# Side-chain requirements for a minibinder against a Leptospira STAS domain

The site on this STAS domain-containing protein from Leptospira posed a problem of mixed chemistry. Its largely helical surface interspersed aliphatic and aromatic side chains with hydroxyl, amide and charged groups, so a binder had to cover nonpolar patches without leaving buried polar groups unpaired.

Target sequence: MAKLELQGKQGTVRFDNQLLDGYEKVFDEISDYASRGQFQNLILDLTSTRKITSSGVAKLLTLKNLMDHFGVKLEVMNLHPPLLDVLKKFKVDVMLKIRS

Starting minibinder, 73 residues: SLEDMTLEELVELAKKTKDEKEKVEILKEINRKLEGNEIDPDASETEIEILFAIYELAKELGKDGLREILSDQ

Predicted structure:
């Protein structure tokens, strides 16, 4: 189960399955904490993610827009290189501002 | 109904819709149609266009609409 952890003004979520699906509860927690000014940065740790659905990508893009409303910098980390290659094909790395 | 529309039809409808509540419902249906589909490295240009359209359309929504989309299902 993914869990939102706070350290200072930085939030971190470690996704714990191979697909980026079924995290509606954690997305709601992120939204709630962001609305209360609990963090300035949010890190999505994708160490365990090996595949991604179109719905998962759409949810990440929606999350990006929401974080922009709250002024929270969204960063994606530990993205598996083959998955990064797929996301680059879809320009999702630019949309999410993923940096190597 | 929205369930009977294709992804392309839903995207075009969302672009034309000014009412935020209606746009949110359309985007939720788009997300439901995308569920379970692993992104194929050889995916068609249409899928790329749909994801880009979702990103651009989501920029038009307020915080409440975005939260509703994220918590759907």
């Amino acid at each position: 189960m993914a869990k939102l952890e706070l350290q200072g003004k930085q939030g971190t979520v470690r996704f714990d399955n191979q697909l980026l699906d079924g995290y509606e509860k954690v997305f709601d927690e992120i939204s709630d904490y962001a609305s209360r000014g609990q963090f300035q940065n949010l890190i999505l740790d994708l160490t365990s993610t090996r595949k991604i659905t179109s719905s998962g990508v759409a949810k990440l893009l929606t999350l990006k827009n929401l974080m922009d409303h709250f002024g929270v910098k969204l960063e994606v980390m530990n993205l598996h290189p083959p998955l990064l290659d797929v996301l680059k094909k879809f320009k999702v790395d630019v949309m999410l501002k993923i940096r190597s | 109904s929205l369930e009977d529309m294709t992804l392309e039809e839903l995207v075009e409808l969302a672009k034309k819709t000014k009412d935020e509540k209606e746009k949110v419902e359309i985007l939720k249906e788009i997300n439901r149609k995308l569920e379970g589909n692993e992104i194929d490295p050889d995916a068609s240009e249409t899928e790329i266009e749909i994801l880009f359209a979702i990103y651009e359309l989501a920029k038009e929504l307020g915080k409440d609409g975005l939260r509703e989309i994220l918590s759907d299902q």

All structures and binding effects were computed, and only experiment could confirm them. Each candidate was made from, and compared with, the best design so far, called the reference.

## 1. N31D and D72E

With N31D and D72E, the candidate was predicted to bind more weakly than the starting design. Both positions had been marginal. Binder Asp31 now hydrogen-bonded to target Ser55 and formed a salt bridge with target Lys59, which binder Glu72 also reached through a backbone hydrogen bond. These bonds may not have repaid the cost of desolvation.

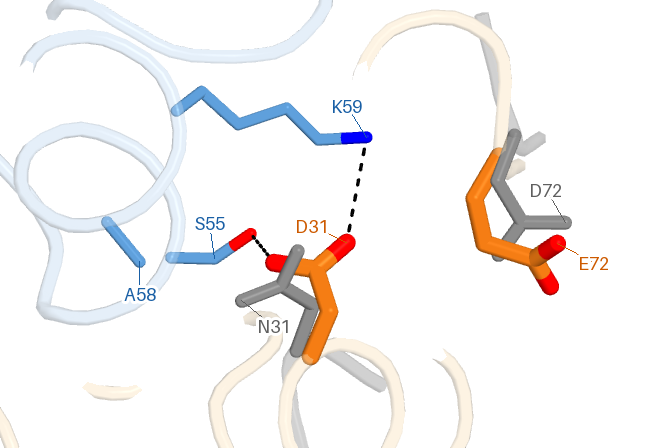
N31D and D72E near target Ser55, Ala58 and Lys59, with old side chains gray, new ones orange and target residues blue. Throughout, dashed lines are the polar contacts of just the one model drawn; only those that persist from model to model count as bonds in the text.

## 2. Y55T and K63I

Y55T and K63I left predicted binding essentially unchanged and were not kept. Binder Tyr55 had contacted target Leu61, Asn65 and Met95, whereas threonine reached only Met95. Binder Ile63 preserved the lysine's packing against target Leu66, His69 and Phe70. Either the ring was dispensable or the edits offset each other.

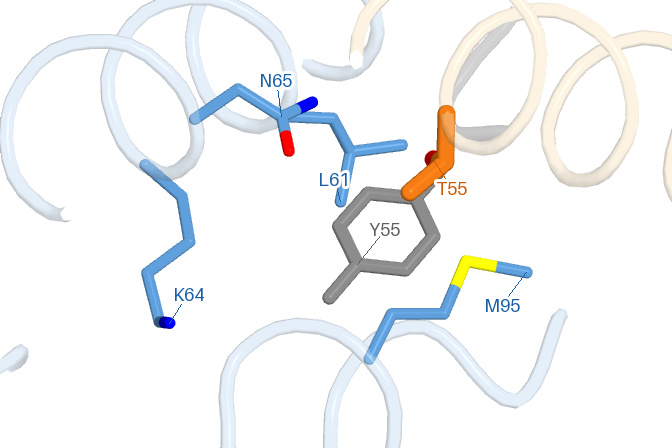
Y55T beside target Leu61, Lys64, Asn65 and Met95.

## 3. I39S and L51S

The I39S and L51S candidate was predicted to bind more weakly. Binder Ile39 had paired its backbone with target Ile52 and packed against a patch including Val57, Val86 and Phe90; serine held no lasting contact. Binder Ser51 gained a hydrogen bond to the target's Ser54 backbone but lost Phe90. Small polar groups probably covered this patch poorly.

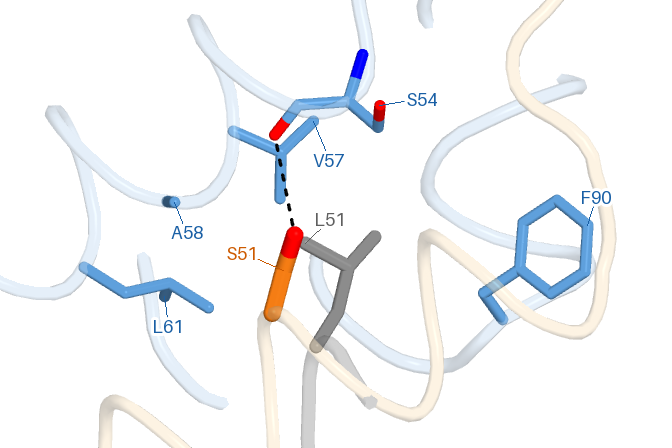
L51S among target Ser54, Val57, Ala58 and Phe90.

## 4. G36D and N37Q

G36D with N37Q made no appreciable difference to predicted binding, so the reference stood. Binder Gln37 retained the backbone hydrogen bond with target Ser54, which required no side-chain atoms. Binder Asp36 brought a like charge near target Asp21, where glycine had made little contact, without evident net cost.

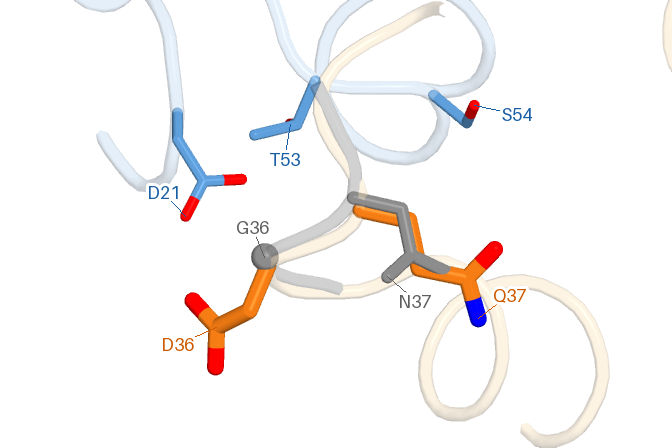
G36D and N37Q near target Asp21, Thr53 and Ser54.

## 5. N37T and S71K

After N37T and S71K, the candidate was predicted to bind about as tightly as the reference and was set aside. Binder position 37 again kept its backbone bond with target Ser54. Binder Lys71 lay against target Asp28, which serine had only grazed, but formed no salt bridge.

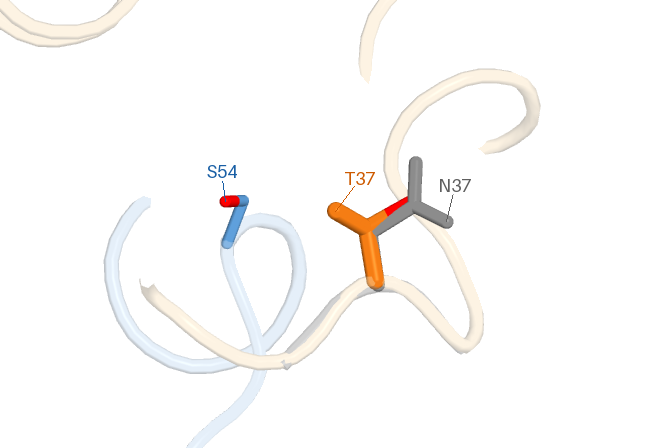
N37T beside target Ser54.

## 6. Y55L and R67S

Y55L and R67S gave a candidate predicted to bind far more weakly. Binder Leu55 kept target Leu61 and Met95 but lost Asn65. Binder Ser67 hydrogen-bonded to target Ser31, giving up the arginine's salt bridge with Asp28 and packing against Leu66. Since a smaller residue 55 had been tolerated earlier, arginine loss seemed the likelier cause, although it was not isolated.

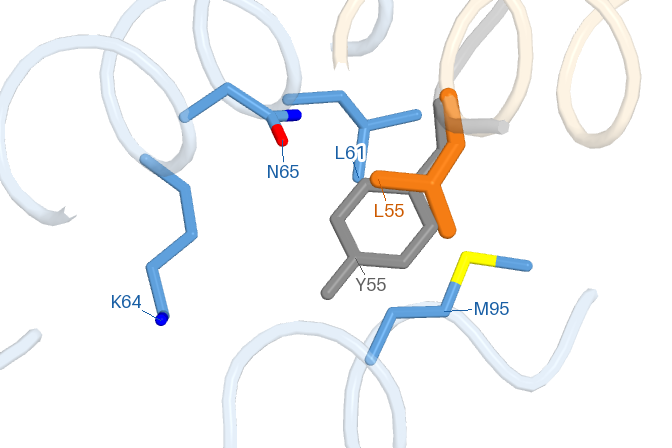
Y55L beside target Leu61, Lys64, Asn65 and Met95.

## 7. I69Q and L70F

Weaker binding was predicted for I69Q with L70F. Binder Gln69 exchanged packing against target Thr62 for a hydrogen bond. Binder Leu70 had nestled among target Phe27, Leu63 and Leu66, whereas phenylalanine left these for Tyr23 and Ala58. Contacts also shifted elsewhere, suggesting that the binder had moved to accommodate the pair.

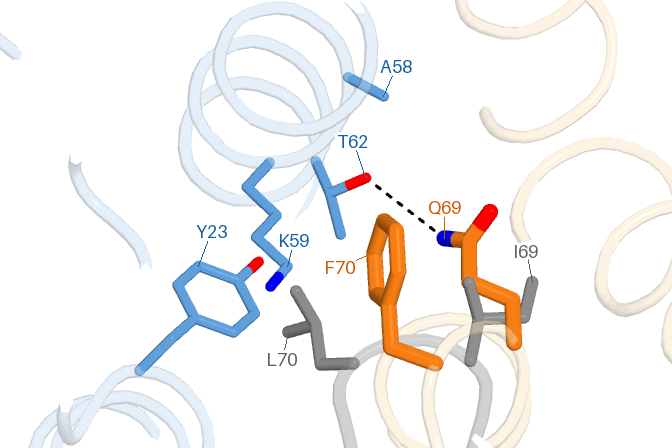
I69Q and L70F near target Tyr23, Ala58, Lys59 and Thr62, with the old binder laid onto the new pose.

## 8. Y55F and A58T

The candidate carrying Y55F and A58T was predicted to bind more tightly and became the reference. Binder Phe55 kept the tyrosine's contacts with target Leu61, Asn65 and Met95, while binder Thr58 hydrogen-bonded to Asn65, where alanine had merely packed. Removing a hydroxyl near nonpolar residues and adding one beside an amide could both have helped.

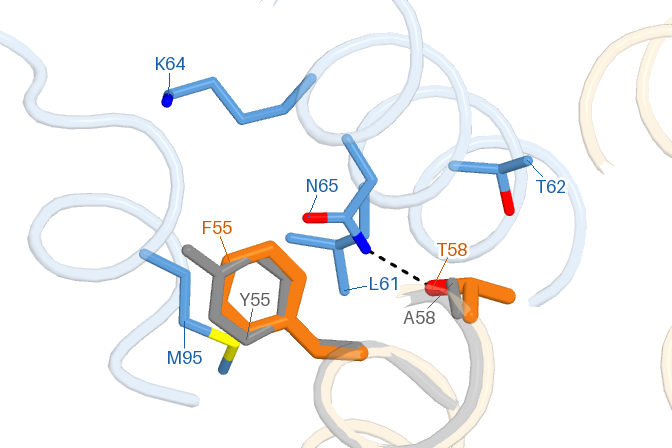
Y55F and A58T against target Leu61, Thr62, Asn65 and Met95.

## 9. I48R and K63P

I48R and K63P tightened predicted binding, and both were carried forward. Binder Arg48 packed against target Phe90, as isoleucine had. Binder Pro63 kept target His69 and Phe70 but lost Leu66. The contacts did not explain the gain, though proline may have stabilized the start of the binder's fourth helix.

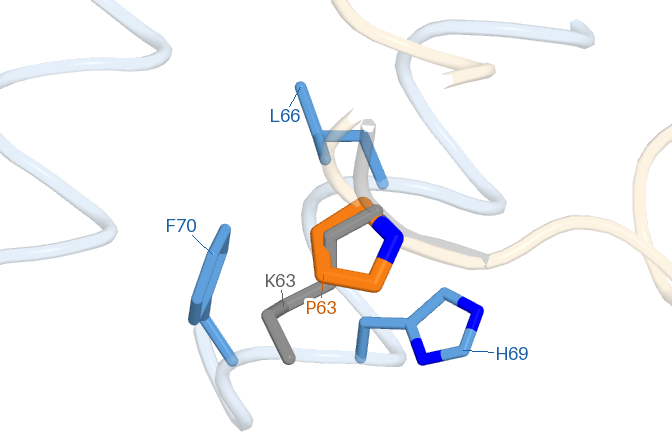
K63P beside target Leu66, His69 and Phe70.

## 10. L34T and D72R

With L34T and D72R, the design was predicted to bind more weakly. Binder Thr34 still touched target Ser54 and Ser55, adding a hydrogen bond to the latter's backbone. Binder Arg72 traded a backbone hydrogen bond to target Lys59 for packing against Glu24. Reduced nonpolar bulk or charge reversal near the lysine may have been responsible.

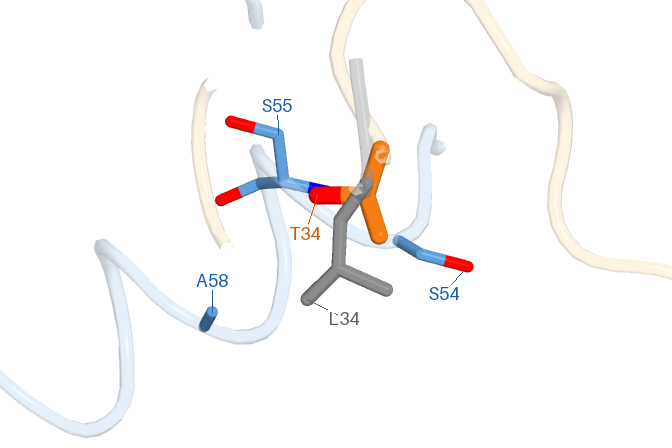
L34T near target Ser54, Ser55 and Ala58.

## 11. D72E and Q73M

D72E and Q73M weakened predicted binding. Binder Glu72 lost the aspartate's backbone hydrogen bond to target Lys59, while binder Met73 rested against target Glu24 as glutamine had. A new salt bridge between binder Asp42 and target Lys89 apparently did not compensate.

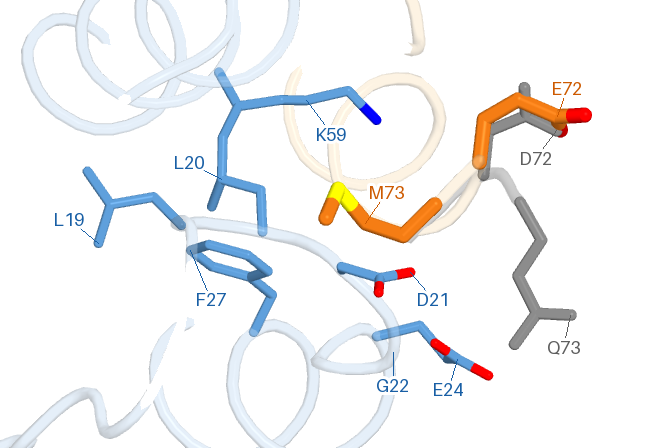
D72E and Q73M near target Glu24, Phe27 and Lys59.

## 12. F52L and R67Y

The F52L and R67Y candidate was expected to bind more weakly. Binder Leu52 maintained contact with target Met95. Binder Tyr67 replaced the salt bridge to target Asp28 with a hydrogen bond and no longer reached Asp32. A neutral phenol probably suited these carboxylates less well than arginine did.

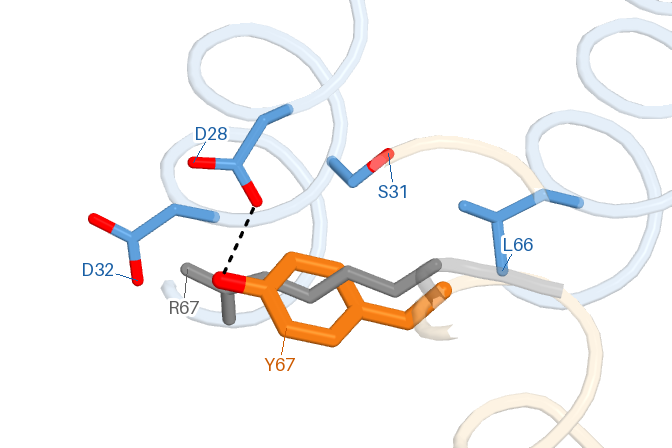
R67Y beside target Asp28, Ser31, Asp32 and Leu66.

## 13. D40I and L61K

For D40I with L61K, predicted binding fell sharply. Binder position 40 stayed peripheral to target Phe90, and binder Lys61 lost the leucine's backbone hydrogen bond to target His69. Such modest changes hardly explained the drop; altered conformations of the binder's loops were one possibility.

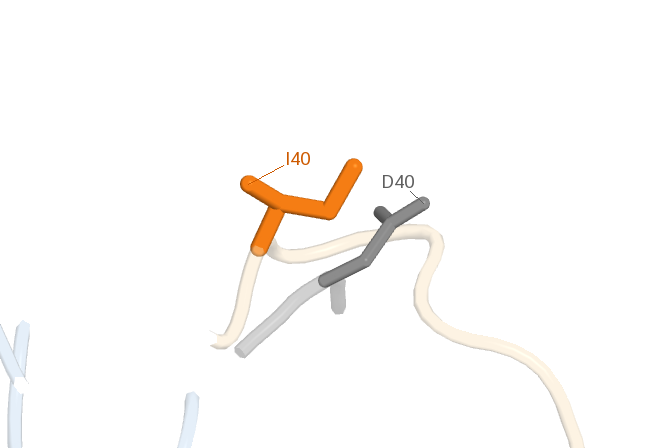
D40I, with no target residue close enough to be drawn.

## 14. F55Y and L70F

F55Y and L70F produced a candidate predicted to bind far more weakly. Binder Tyr55 lost packing against target Lys64 and Asn65, and binder Phe70 lost target Leu63 and Leu66. As in candidate 7, the ring at position 70 seemed to fit less well than leucine, although the restored hydroxyl may also have contributed.

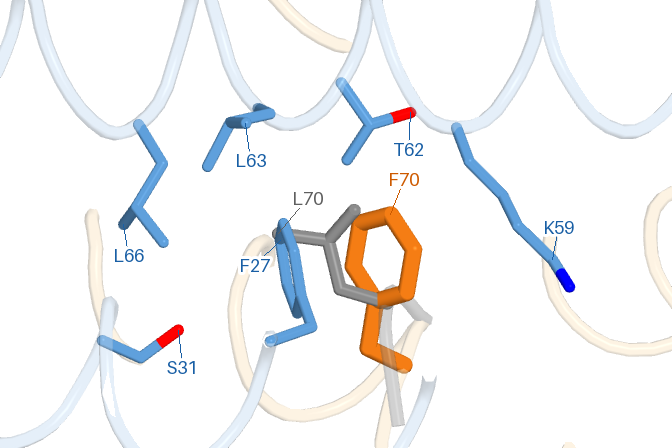
L70F among target Phe27, Lys59, Thr62, Leu63 and Leu66.

## 15. E35G and E38D

Far weaker binding was predicted after E35G and E38D. Binder Glu35 had only brushed target Ser55, and binder Glu38 had lain against target Lys51. The candidate could not be placed reliably on the target, so its contacts offered no explanation. Glycine and the shorter acid might have disturbed the loop.

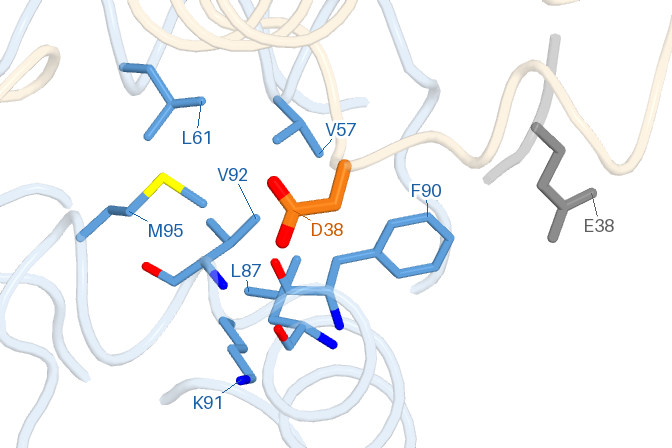
E38D, with the candidate laid onto the earlier pose and target Val57, Leu61, Phe90 and Met95 among the residues drawn.

## 16. N37I and I39L

With N37I and I39L, the candidate was predicted to bind more tightly, and it replaced the reference. Binder Ile37 kept the backbone pairing with target Ser54 and added another backbone hydrogen bond to it. Binder Leu39 preserved the isoleucine's contacts with target Ile52, Val86 and Phe90. Together, the edits may have seated the loop better.

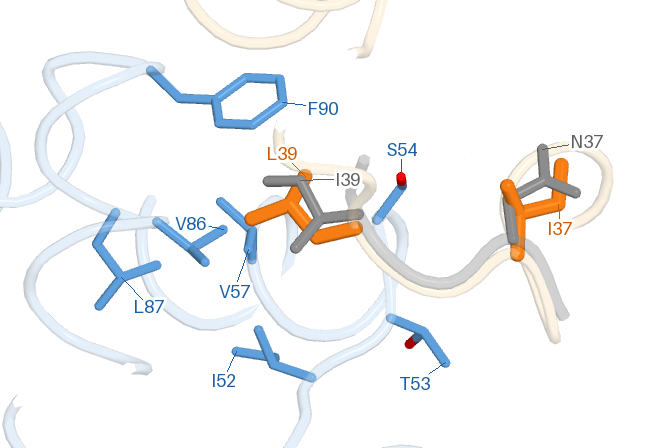
N37I and I39L against target Ile52, Ser54, Val86 and Phe90.

## 17. D40L and R67N

D40L and R67N lowered predicted affinity. Binder position 40 again made little contact. Binder Asn67 hydrogen-bonded to target Asp28, whereas arginine had formed salt bridges with both Asp28 and Asp32. Binder Glu38 also lost its bridge to target Lys51, making diminished charge pairing a plausible cause.

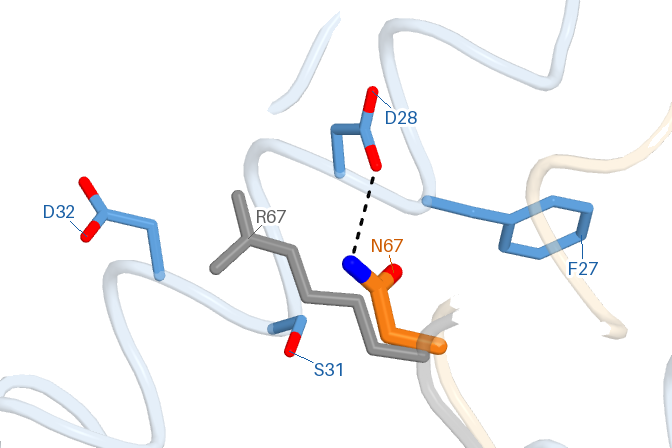
R67N near target Phe27, Asp28, Ser31 and Asp32.

## 18. N31E and I54V

The N31E and I54V candidate was predicted to bind more weakly. Binder Glu31 exchanged a backbone hydrogen bond to target Ser55 for a salt bridge with Lys59 and a hydrogen bond to Thr62. The shorter binder Val54 largely withdrew from target Ala58. As in candidate 1, bridging to Lys59 brought no net benefit.

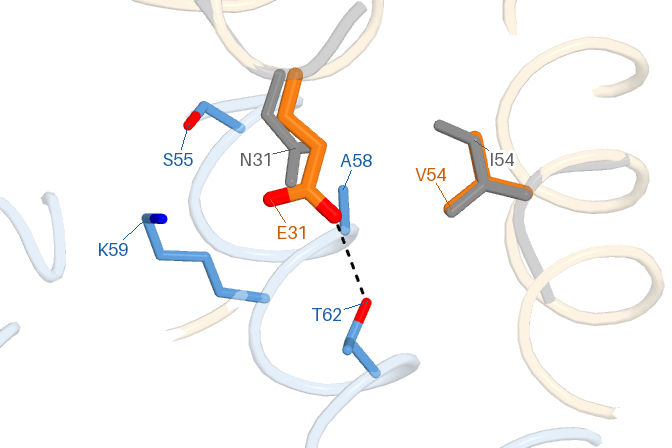
N31E and I54V near target Ser55, Ala58, Lys59 and Thr62.

## 19. L51M and L70M

L51M with L70M led to weaker predicted binding. Binder Met51 left target Ala58 and reached Ser54 and Phe90, both of which binder Glu47 lost. Binder Met70 gave up target Phe27 and Lys59. Flexible, unbranched methionine perhaps filled these sites less snugly than leucine.

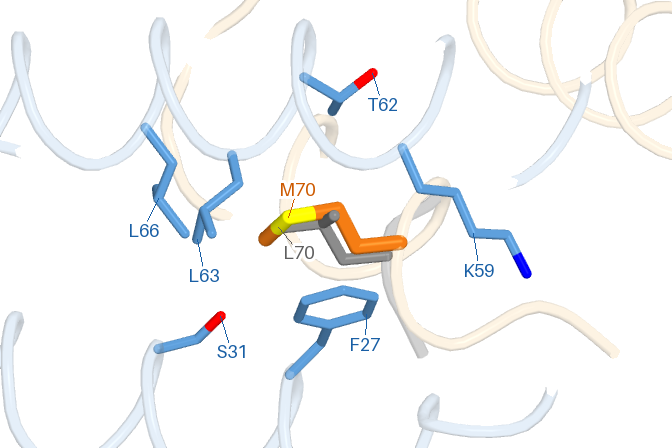
L70M among target Phe27, Lys59, Thr62, Leu63 and Leu66.

## The final design and the target's preferences

Candidate 16 was the best overall and was predicted to bind far more tightly than the starting design, with a confidently modelled interface. It carried N37I, I39L, I48R, Y55F, A58T and K63P.

Final sequence: SLEDMTLEELVELAKKTKDEKEKVEILKEINRKLEGIELDPDASETEREILFAIFELTKELGPDGLREILSDQ

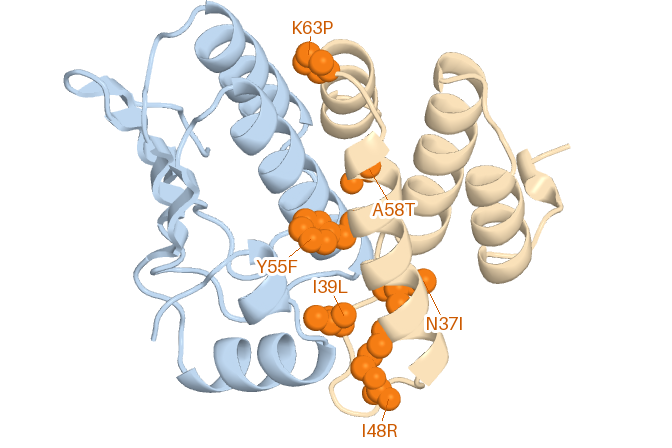
The final complex, with the target pale blue, the binder pale orange and side chains that differ from the start as orange spheres.

Because edits came in pairs, individual preferences remained inferences. The predictions favored a binder loop whose backbone paired with target Ile52 and Ser54. Binder position 37 accepted varied side chains, while branched aliphatic residues at 39 and 51 covered the target patch around Val57, Val86 and Phe90. Along the binder's helices, they favored Phe55 with Thr58 around target Asn65, Arg48 together with Pro63, Arg67 opposite target Asp28 and Asp32, and Leu70 against target Phe27, Leu63 and Leu66.

The predictions disfavored candidates that neutralized binder position 67, placed phenylalanine or methionine at 70, or put serines at 39 and 51. Acids at 31, hydrophobic residues at 40, replacements of Asp72 and the E35G and E38D pair also accompanied weaker predicted binding. New polar bonds seldom made up for disturbed packing or lost charge pairs.